The target was a DUF4259 domain-containing protein from Streptomycetaceae, possibly a single domain of it. All structures and binding effects described here were computed, not measured.

Target sequence: MGTWDIGPFDNDTAADFAHTLDETAEDEREVLVRATLARAVRALDHLEGPEGDEAVAAAALVAAQCPGGEPVCDVYGPEETLPVFAAGLRPLAVEALDRVVSEASELAELWDETPDGPAWRAVIGRLRDVLDPPVPPQEDILFETVVASGRFRD

Starting design: MTLEELLKRDVEERFAEFRRRAYRRFKKKGGKAKFSLEEILERGAPFFRRYYQLRLRRLREALA

Predicted structure:
């Protein structure tokens, strides 16, 4: 559990995952990302910390391809090109992040015992929001209705 | 050797590995690193202490 900050690649496990992706054939990188996310989702009684760290790293790579996502420009992130991931990875990443912050997660338990725990949870929440954006405000719907009906309401 | 002593040794070995990897990464990255080597180690040490305490608590619960 070599960890020095709250970011998705601020730990030894995520850095190793990035290195593995760089060594993996480009057309197999999505398979590795999917397998990593699925392993976290399918963890039985307990999710071990390293599996949690890999899941967060994988989810961050998926989020980087989403609207509103930031590229992973971390010094410890992958250096090689990633393929465009299948859209189905987004809901899988959400499930993995939800598993990571659940009660039976070693990683969440460790962070909750630190002063930085809330900040770490905020990082996870931002990734989740990018992967599965909140429902937009009703204003766009009302504007569309007003334009279509010839009436204006704000 | 007790299970608690084995756990402590495992955590100490993991922290020793963290220190070696931090040094290697810091040398490779040079001035691009967000934190100095000292800062990385200072930030990582409390996390390892919490890891040990969590694993110890679980071990004691399993034996109770």
């Amino acid at each position: 559990m070599g960890t020095w900050d709250i970011g998705p690649f601020d730990n030894d496990t995520a850095a190793d995952f990035a290195h593995t992706l760089d060594e993996t054939a480009e057309d197999e990188r999505e398979v590795l990302v999917r397998a990593t996310l699925a392993r976290a989702v399918r963890a039985l009684d307990h999710l071990e910390g390293p599996e949690g760290d890999e899941a967060v790293a994988a989810a961050a790579l998926v989020a980087a391809q989403c609207p509103g996502g930031e590229p992973v420009c971390d010094v410890y992130g992958p250096e090689e090109t990633l393929p465009v991931f299948a859209a189905g990875l987004r809901p899988l990443a959400v499930e993995a992040l939800d598993r990571v912050v659940s009660e039976a997660s070693e990683l969440a338990e460790l962070w909750d015992e630190t002063p930085d725990g809330p900040a770490w949870r905020a990082v996870i929440g931002r990734l989740r929001d990018v992967l599965d954006p909140p429902v937009p405000p009703q204003e766009d719907i009302l504007f569309e209705t007003v334009v279509a009906s010839g009436r204006f309401r704000d | 050797m007790t299970l608690e002593e084995l756990l402590k040794r495992d955590v100490e070995e993991r922290f020793a590995e963290f220190r070696r990897r931090a040094y290697r990464r810091f040398k490779k990255k040079g001035g691009k690193a967000k934190f100095s080597l000292e800062e990385i180690l200072e930030r990582g040490a409390p996390f390892f202490r919490r890891y040990y305490q969590l694993r110890l608590r679980r071990l004691r619960e399993a034996l109770a």

The 64-residue minibinder met the target with two helices and their connecting loop. Binder F18, F35, I40 and R43 gathered around target W4, while binder F47, F48, Y51 and L54 covered a patch including target M1 and L110. Binder arginines and lysines paired with acidic target residues: R21 and R25 near target D12 and D16, K34 and R43 near target D5, and R55, R57 and R58 along target E106 to E113. This design served as the initial baseline, the best so far against which each step was compared.

## Step 1: R50F/R55P

With R50F/R55P, predicted binding was much weaker. Binder R50 had hydrogen-bonded to the backbone of target E113, and binder R55 had paired with target E48 and E106. The variant could not be placed reliably. Proline probably disrupted the second helix, although the replacements were not tested separately.

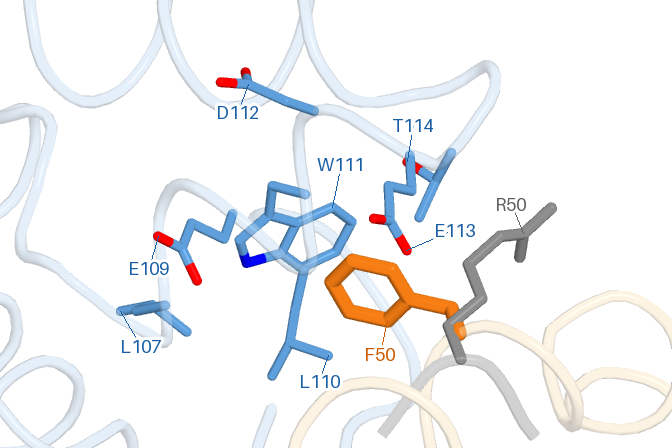
R50F laid onto the earlier pose near target L110, E113 and T114, with the old side chain gray, the new one orange and target residues blue. Only one of the repeated predictions is pictured each time, with dashes for its possible hydrogen bonds; the discussion ignores those that don't recur across predictions.

## Step 2: F35I

F35I ranked lower. The phenylalanine in the binder's loop had rested against target W4 and D5, whereas isoleucine only grazed W4. Neighboring binder K34 also lost its salt bridges to target D5 and D10, suggesting that the ring helped hold the loop in position.

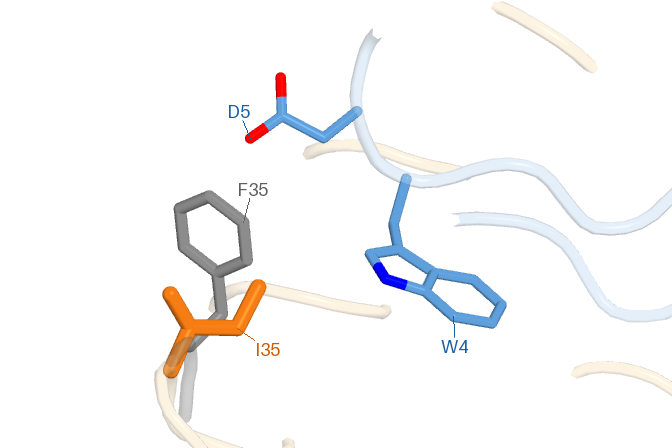
F35I beside target W4 and D5.

## Step 3: K32E/Y51R

Predicted binding was essentially unchanged by K32E/Y51R. Binder loop position 32 stayed at the fringe of target V75. In the second helix, R51 kept the tyrosine's contact with target L110 but not with M1, and binder R55 let go of target E48. Those losses appeared tolerable.

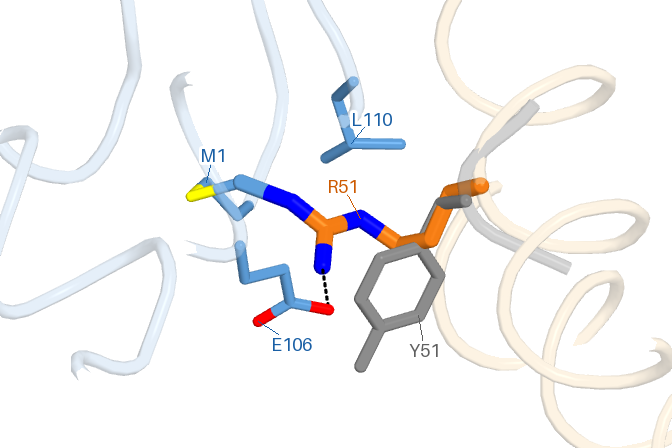
Y51R with target M1, E106 and L110.

## Step 4: R25K

R25K ranked level with the baseline. Lysine in the first helix preserved the salt bridge to target D16 and the packing on Y76, while trading target D12 for A15. Either long, positive side chain seemed to suit this acidic surface.

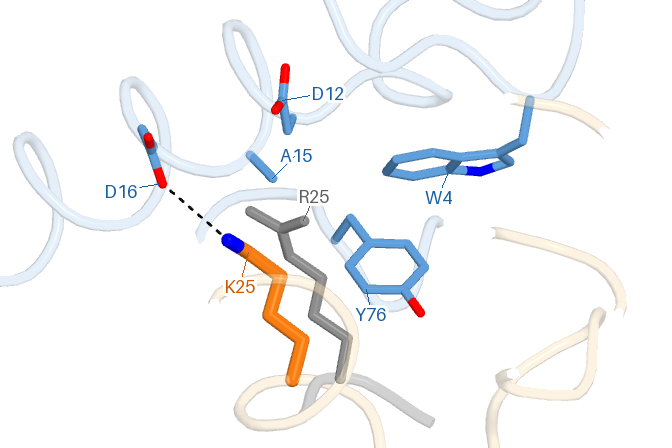
R25K among target D12, A15, D16 and Y76.

## Step 5: F18L/R55K

The pair F18L/R55K gave weaker predicted binding. Binder K55 retained the salt bridges to target E48 and E106, but L18 lay against target D12 instead of G2 and W4. Binder R25 also lost its bridge to target D12. The missing ring was the likelier cause, though it was not isolated.

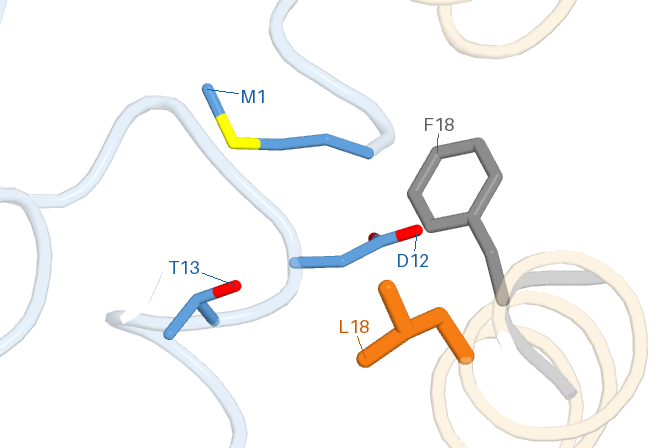
F18L near target M1, D12 and T13, with the old binder laid onto the new pose.

## Step 6: E17P

E17P ranked below the baseline. Neither residue made lasting contact with the target, so contacts did not explain the drop. Proline lacks a backbone amide hydrogen and may have distorted the first helix just beside binder F18.

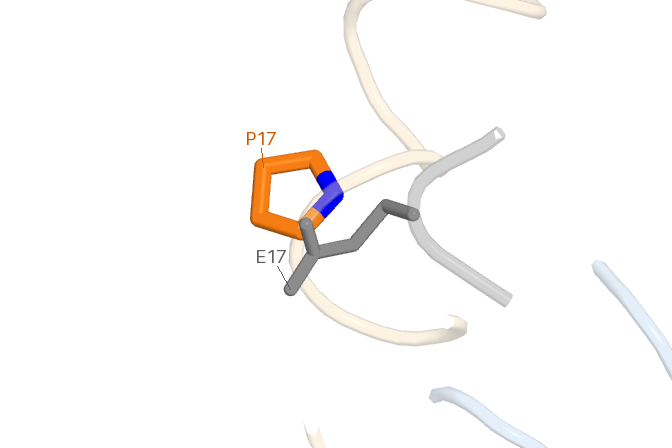
E17P, with the old binder laid onto the new pose and no target residue close enough to draw.

## Step 7: F18Q/R25W

Predicted binding was weaker for F18Q/R25W. Binder Q18 lost the packing on target W4 and only brushed M1, G2 and D12. Binder W25 lay against target A15 and H19 and, being uncharged, could not keep the salt bridges to D12 and D16. Either loss could have mattered.

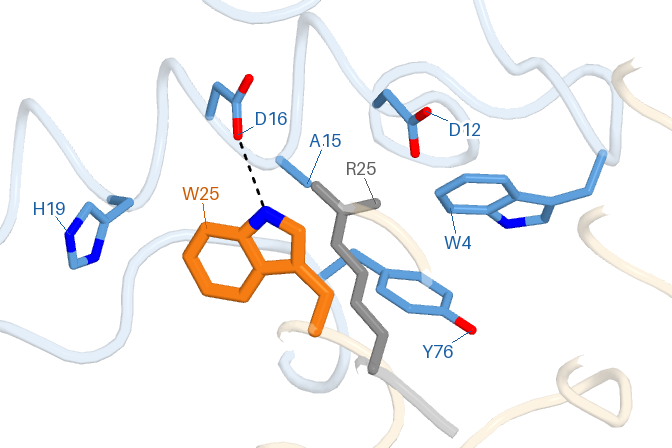
R25W near target D12, A15, D16 and H19.

## Step 8: F48M

F48M left the ranking about the same. Phenylalanine in the second helix had packed against target M1 and G2, which methionine hardly reached. Close packing here appeared dispensable.

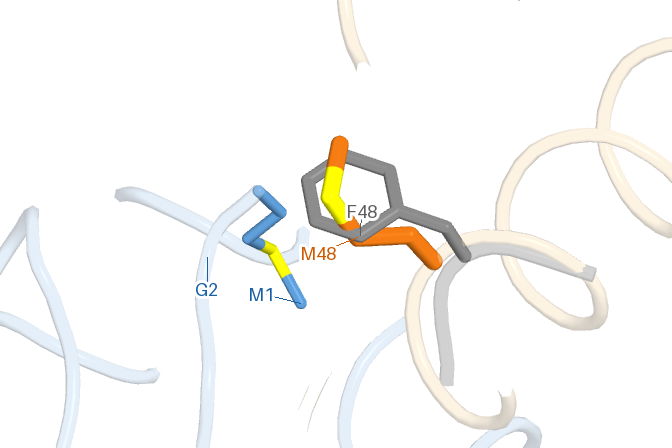
F48M next to target M1 and G2.

## Step 9: K32D/Y51D

K32D/Y51D made no clear difference to predicted binding. Binder D32 gained a hydrogen bond to target Y76. Binder D51 gave up target M1 and L110 and brought a like charge near E106, while binder R55 lost its salt bridges. Gains and losses may have cancelled, or these contacts mattered little.

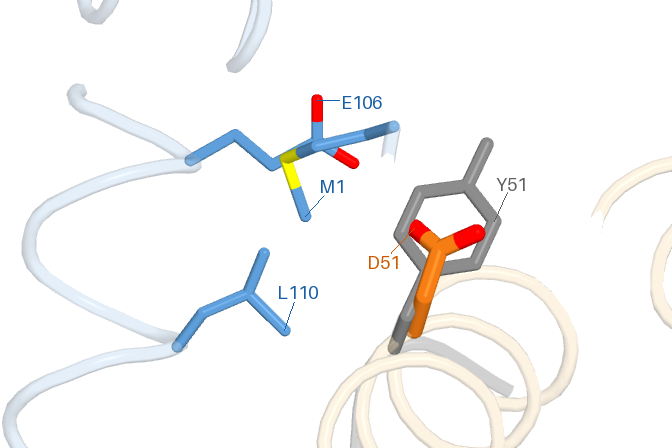
Y51D with target M1, E106 and L110.

## Step 10: K32M

K32M ranked alongside the baseline. Like lysine, methionine merely skimmed target V75, so the charge at this loop position seemed unimportant.

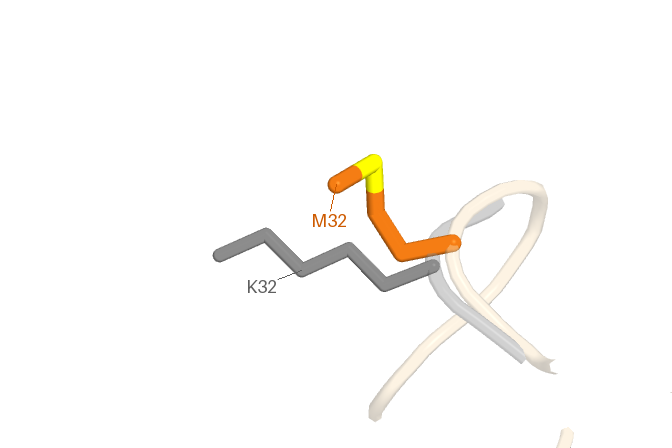
K32M, with no target residue close enough to draw.

## Step 11: F47W/F48M

F47W/F48M ranked far lower, and no dependable binding pose emerged. Binder F47 had nestled among target M1, T3, L110 and W111. Since F48M alone had been neutral, suspicion fell on the tryptophan, which was probably too bulky for that space.

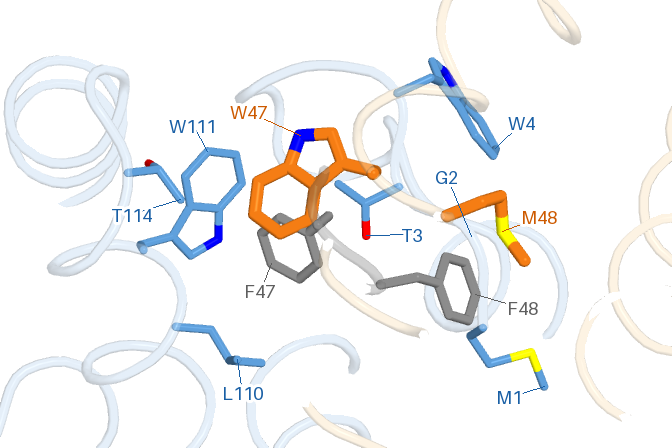
F47W/F48M with target M1, G2, T3, L110 and W111.

## Step 12: R43V

R43V alone made predicted binding much weaker. This arginine in the second helix had packed on target W4, hydrogen-bonded to its backbone and formed a salt bridge with D5. Short, nonpolar valine could supply neither the reach nor the polar groups, and the variant's placement became uncertain.

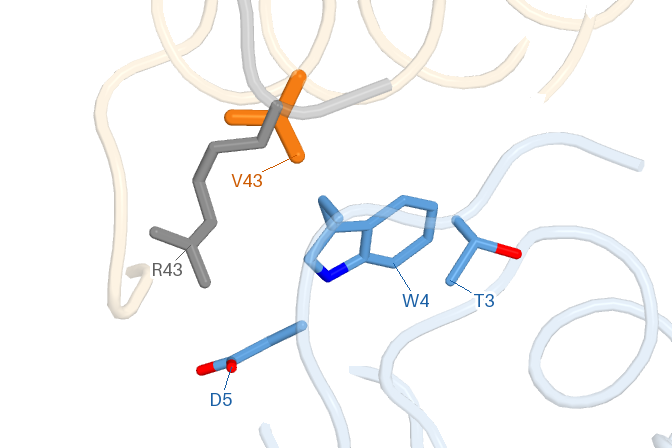
R43V beside target T3, W4 and D5.

## Step 13: F18D/R57V

With F18D/R57V, the design ranked much lower and had no trustworthy pose. The replacements removed the ring lying on target G2 and W4 and the arginine paired with target E113. Binder D18 may also have been repelled by target D12, but the separate effects remained unknown.

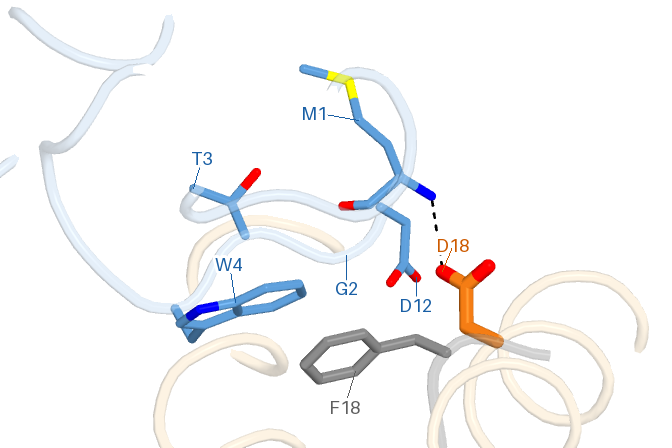
F18D near target G2, W4 and D12.

## Step 14: I40Q/L54Y

Predicted binding held steady with I40Q/L54Y. Binder position 40 exchanged packing on target W4 for a hydrogen bond to Y76. Binder Y54 kept the leucine's contacts with target E109 and L110, hydrogen-bonded to E109 and reached E106. Salt bridges from binder R55 and R58 to target E106 disappeared, perhaps offsetting the gains.

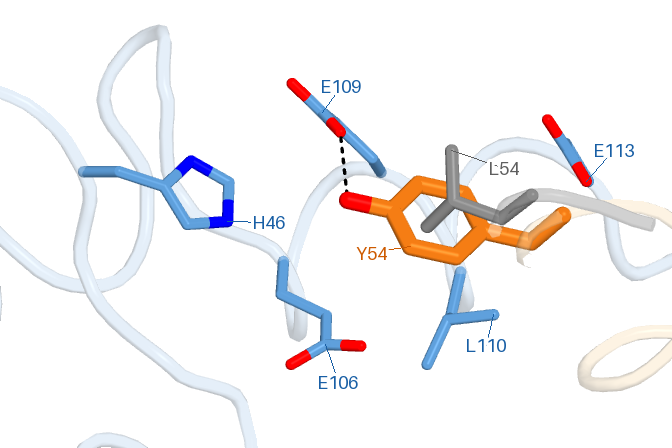
L54Y against target E106, E109 and L110.

## Step 15: D10S

D10S had no appreciable effect on the ranking. This binder position in the first helix had no persistent target contact before or after.

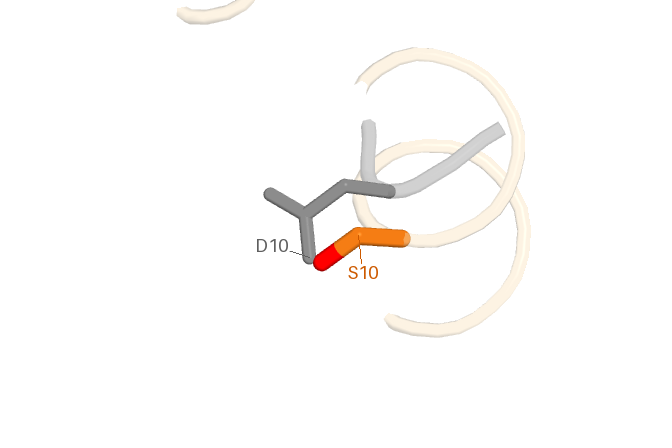
Binder D10S, with no target residue close enough to draw.

## Step 16: R21Y/R55D

Predicted binding was far weaker with R21Y/R55D, and the complex could not be modelled with confidence. Binder R21 had packed on target D12 and paired with D16. Tyrosine removed that charge, while binder D55 probably faced repulsion from target E48 and E106. Either replacement could have been responsible.

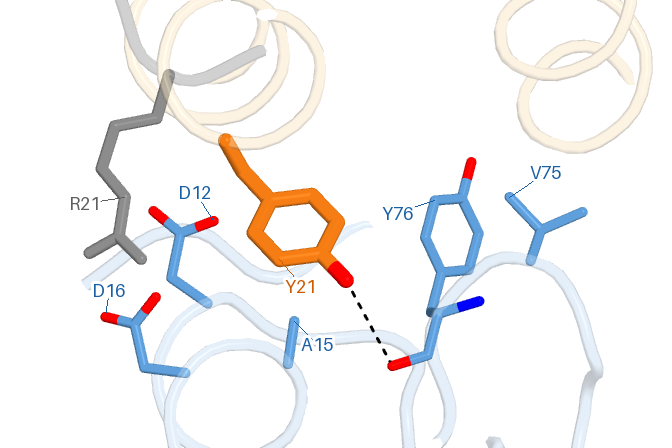
R21Y near target D12, A15 and D16.

## Step 17: K32L

K32L ranked about even with the baseline, still the starting design. Leucine, too, scarcely met target V75. Binder Y51, L54 and R55 picked up packing on target E106, without evident benefit.

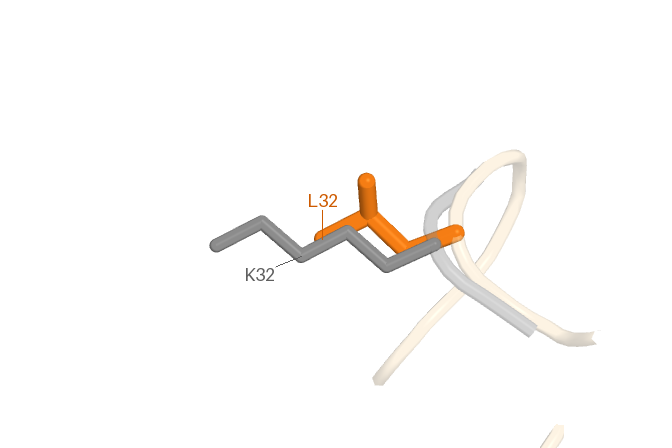
K32L, with no target residue close enough to draw.

## Step 18: R50I

Predicted binding was stronger with R50I, which became the new baseline. Arginine had touched target T114 and hydrogen-bonded to the backbone of E113; isoleucine instead packed on L110 and E113. Binder F47 gained contact with target T114, and binder L54 with target E113, although binder R58 lost its bridge to target E106. A compact hydrophobic side chain probably let the second helix fit more snugly.

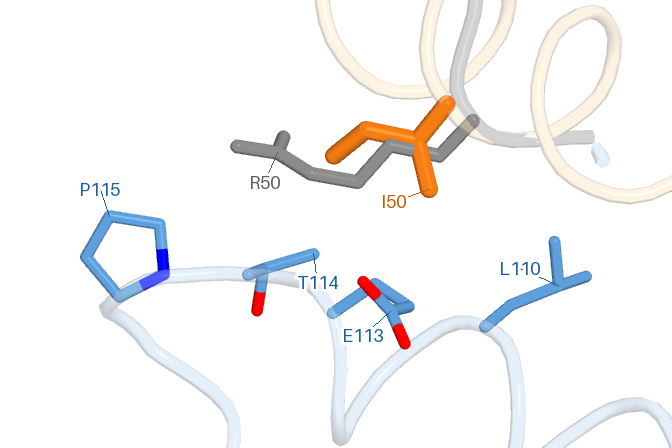
R50I with target L110, E113 and T114.

## Step 19: A33L/L54H

Added to R50I, A33L/L54H ranked higher and was carried forward. In the binder's loop, L33 packed on target V75 and Y76, which alanine had hardly reached. Binder H54 kept target E109 and L110 and exchanged E113 for E106. The salt bridges from binder R25 to target D16 and binder R58 to target E109 were lost. Fuller hydrophobic packing by the loop was a plausible explanation, but neither replacement was tested alone.

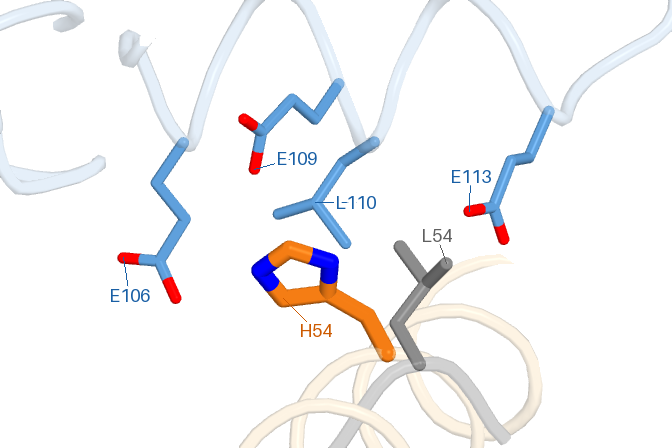
L54H among target E106, E109, L110 and E113.

## The final design

The best design overall carried A33L/R50I/L54H. It ranked far higher than the start, with a confidently predicted interface.

Final sequence: MTLEELLKRDVEERFAEFRRRAYRRFKKKGGKLKFSLEEILERGAPFFRIYYQHRLRRLREALA

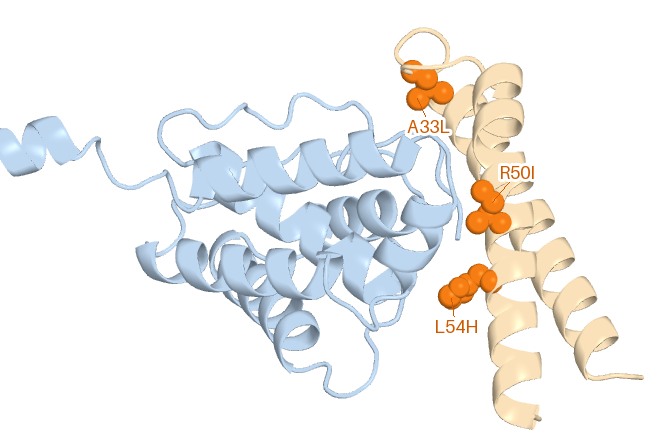
The final complex, with the target pale blue, the binder pale orange and the side chains that differ from the start as orange spheres.

## What the target wants

The predictions favored a hydrophobic center bordered by positive charge. Around target W4 and D5, single replacements supported keeping the ring of binder F35 and the long, charged R43. Paired replacements also pointed to phenylalanine at binder 18, against target G2 and W4, and at binder 47, against target L110 and W111.

Compact, nonpolar isoleucine was favored at binder 50, beside target E113 and T114. Leucine at binder 33, on target V75 and Y76, and histidine at binder 54, on target E106, E109 and L110, were favored as a pair. Binder R21, R25, K29, K34, R57 and R58 complemented the acidic rim, though several individual salt bridges appeared expendable. Binder positions 10, 32, 48 and 51 tolerated the replacements tried.

The predictions argued against proline within the helices, shrinking the side chains at binder 18, 35 or 43, enlarging binder 47 and, less certainly, placing aspartate at binder 18 or 55 near the target's acidic residues.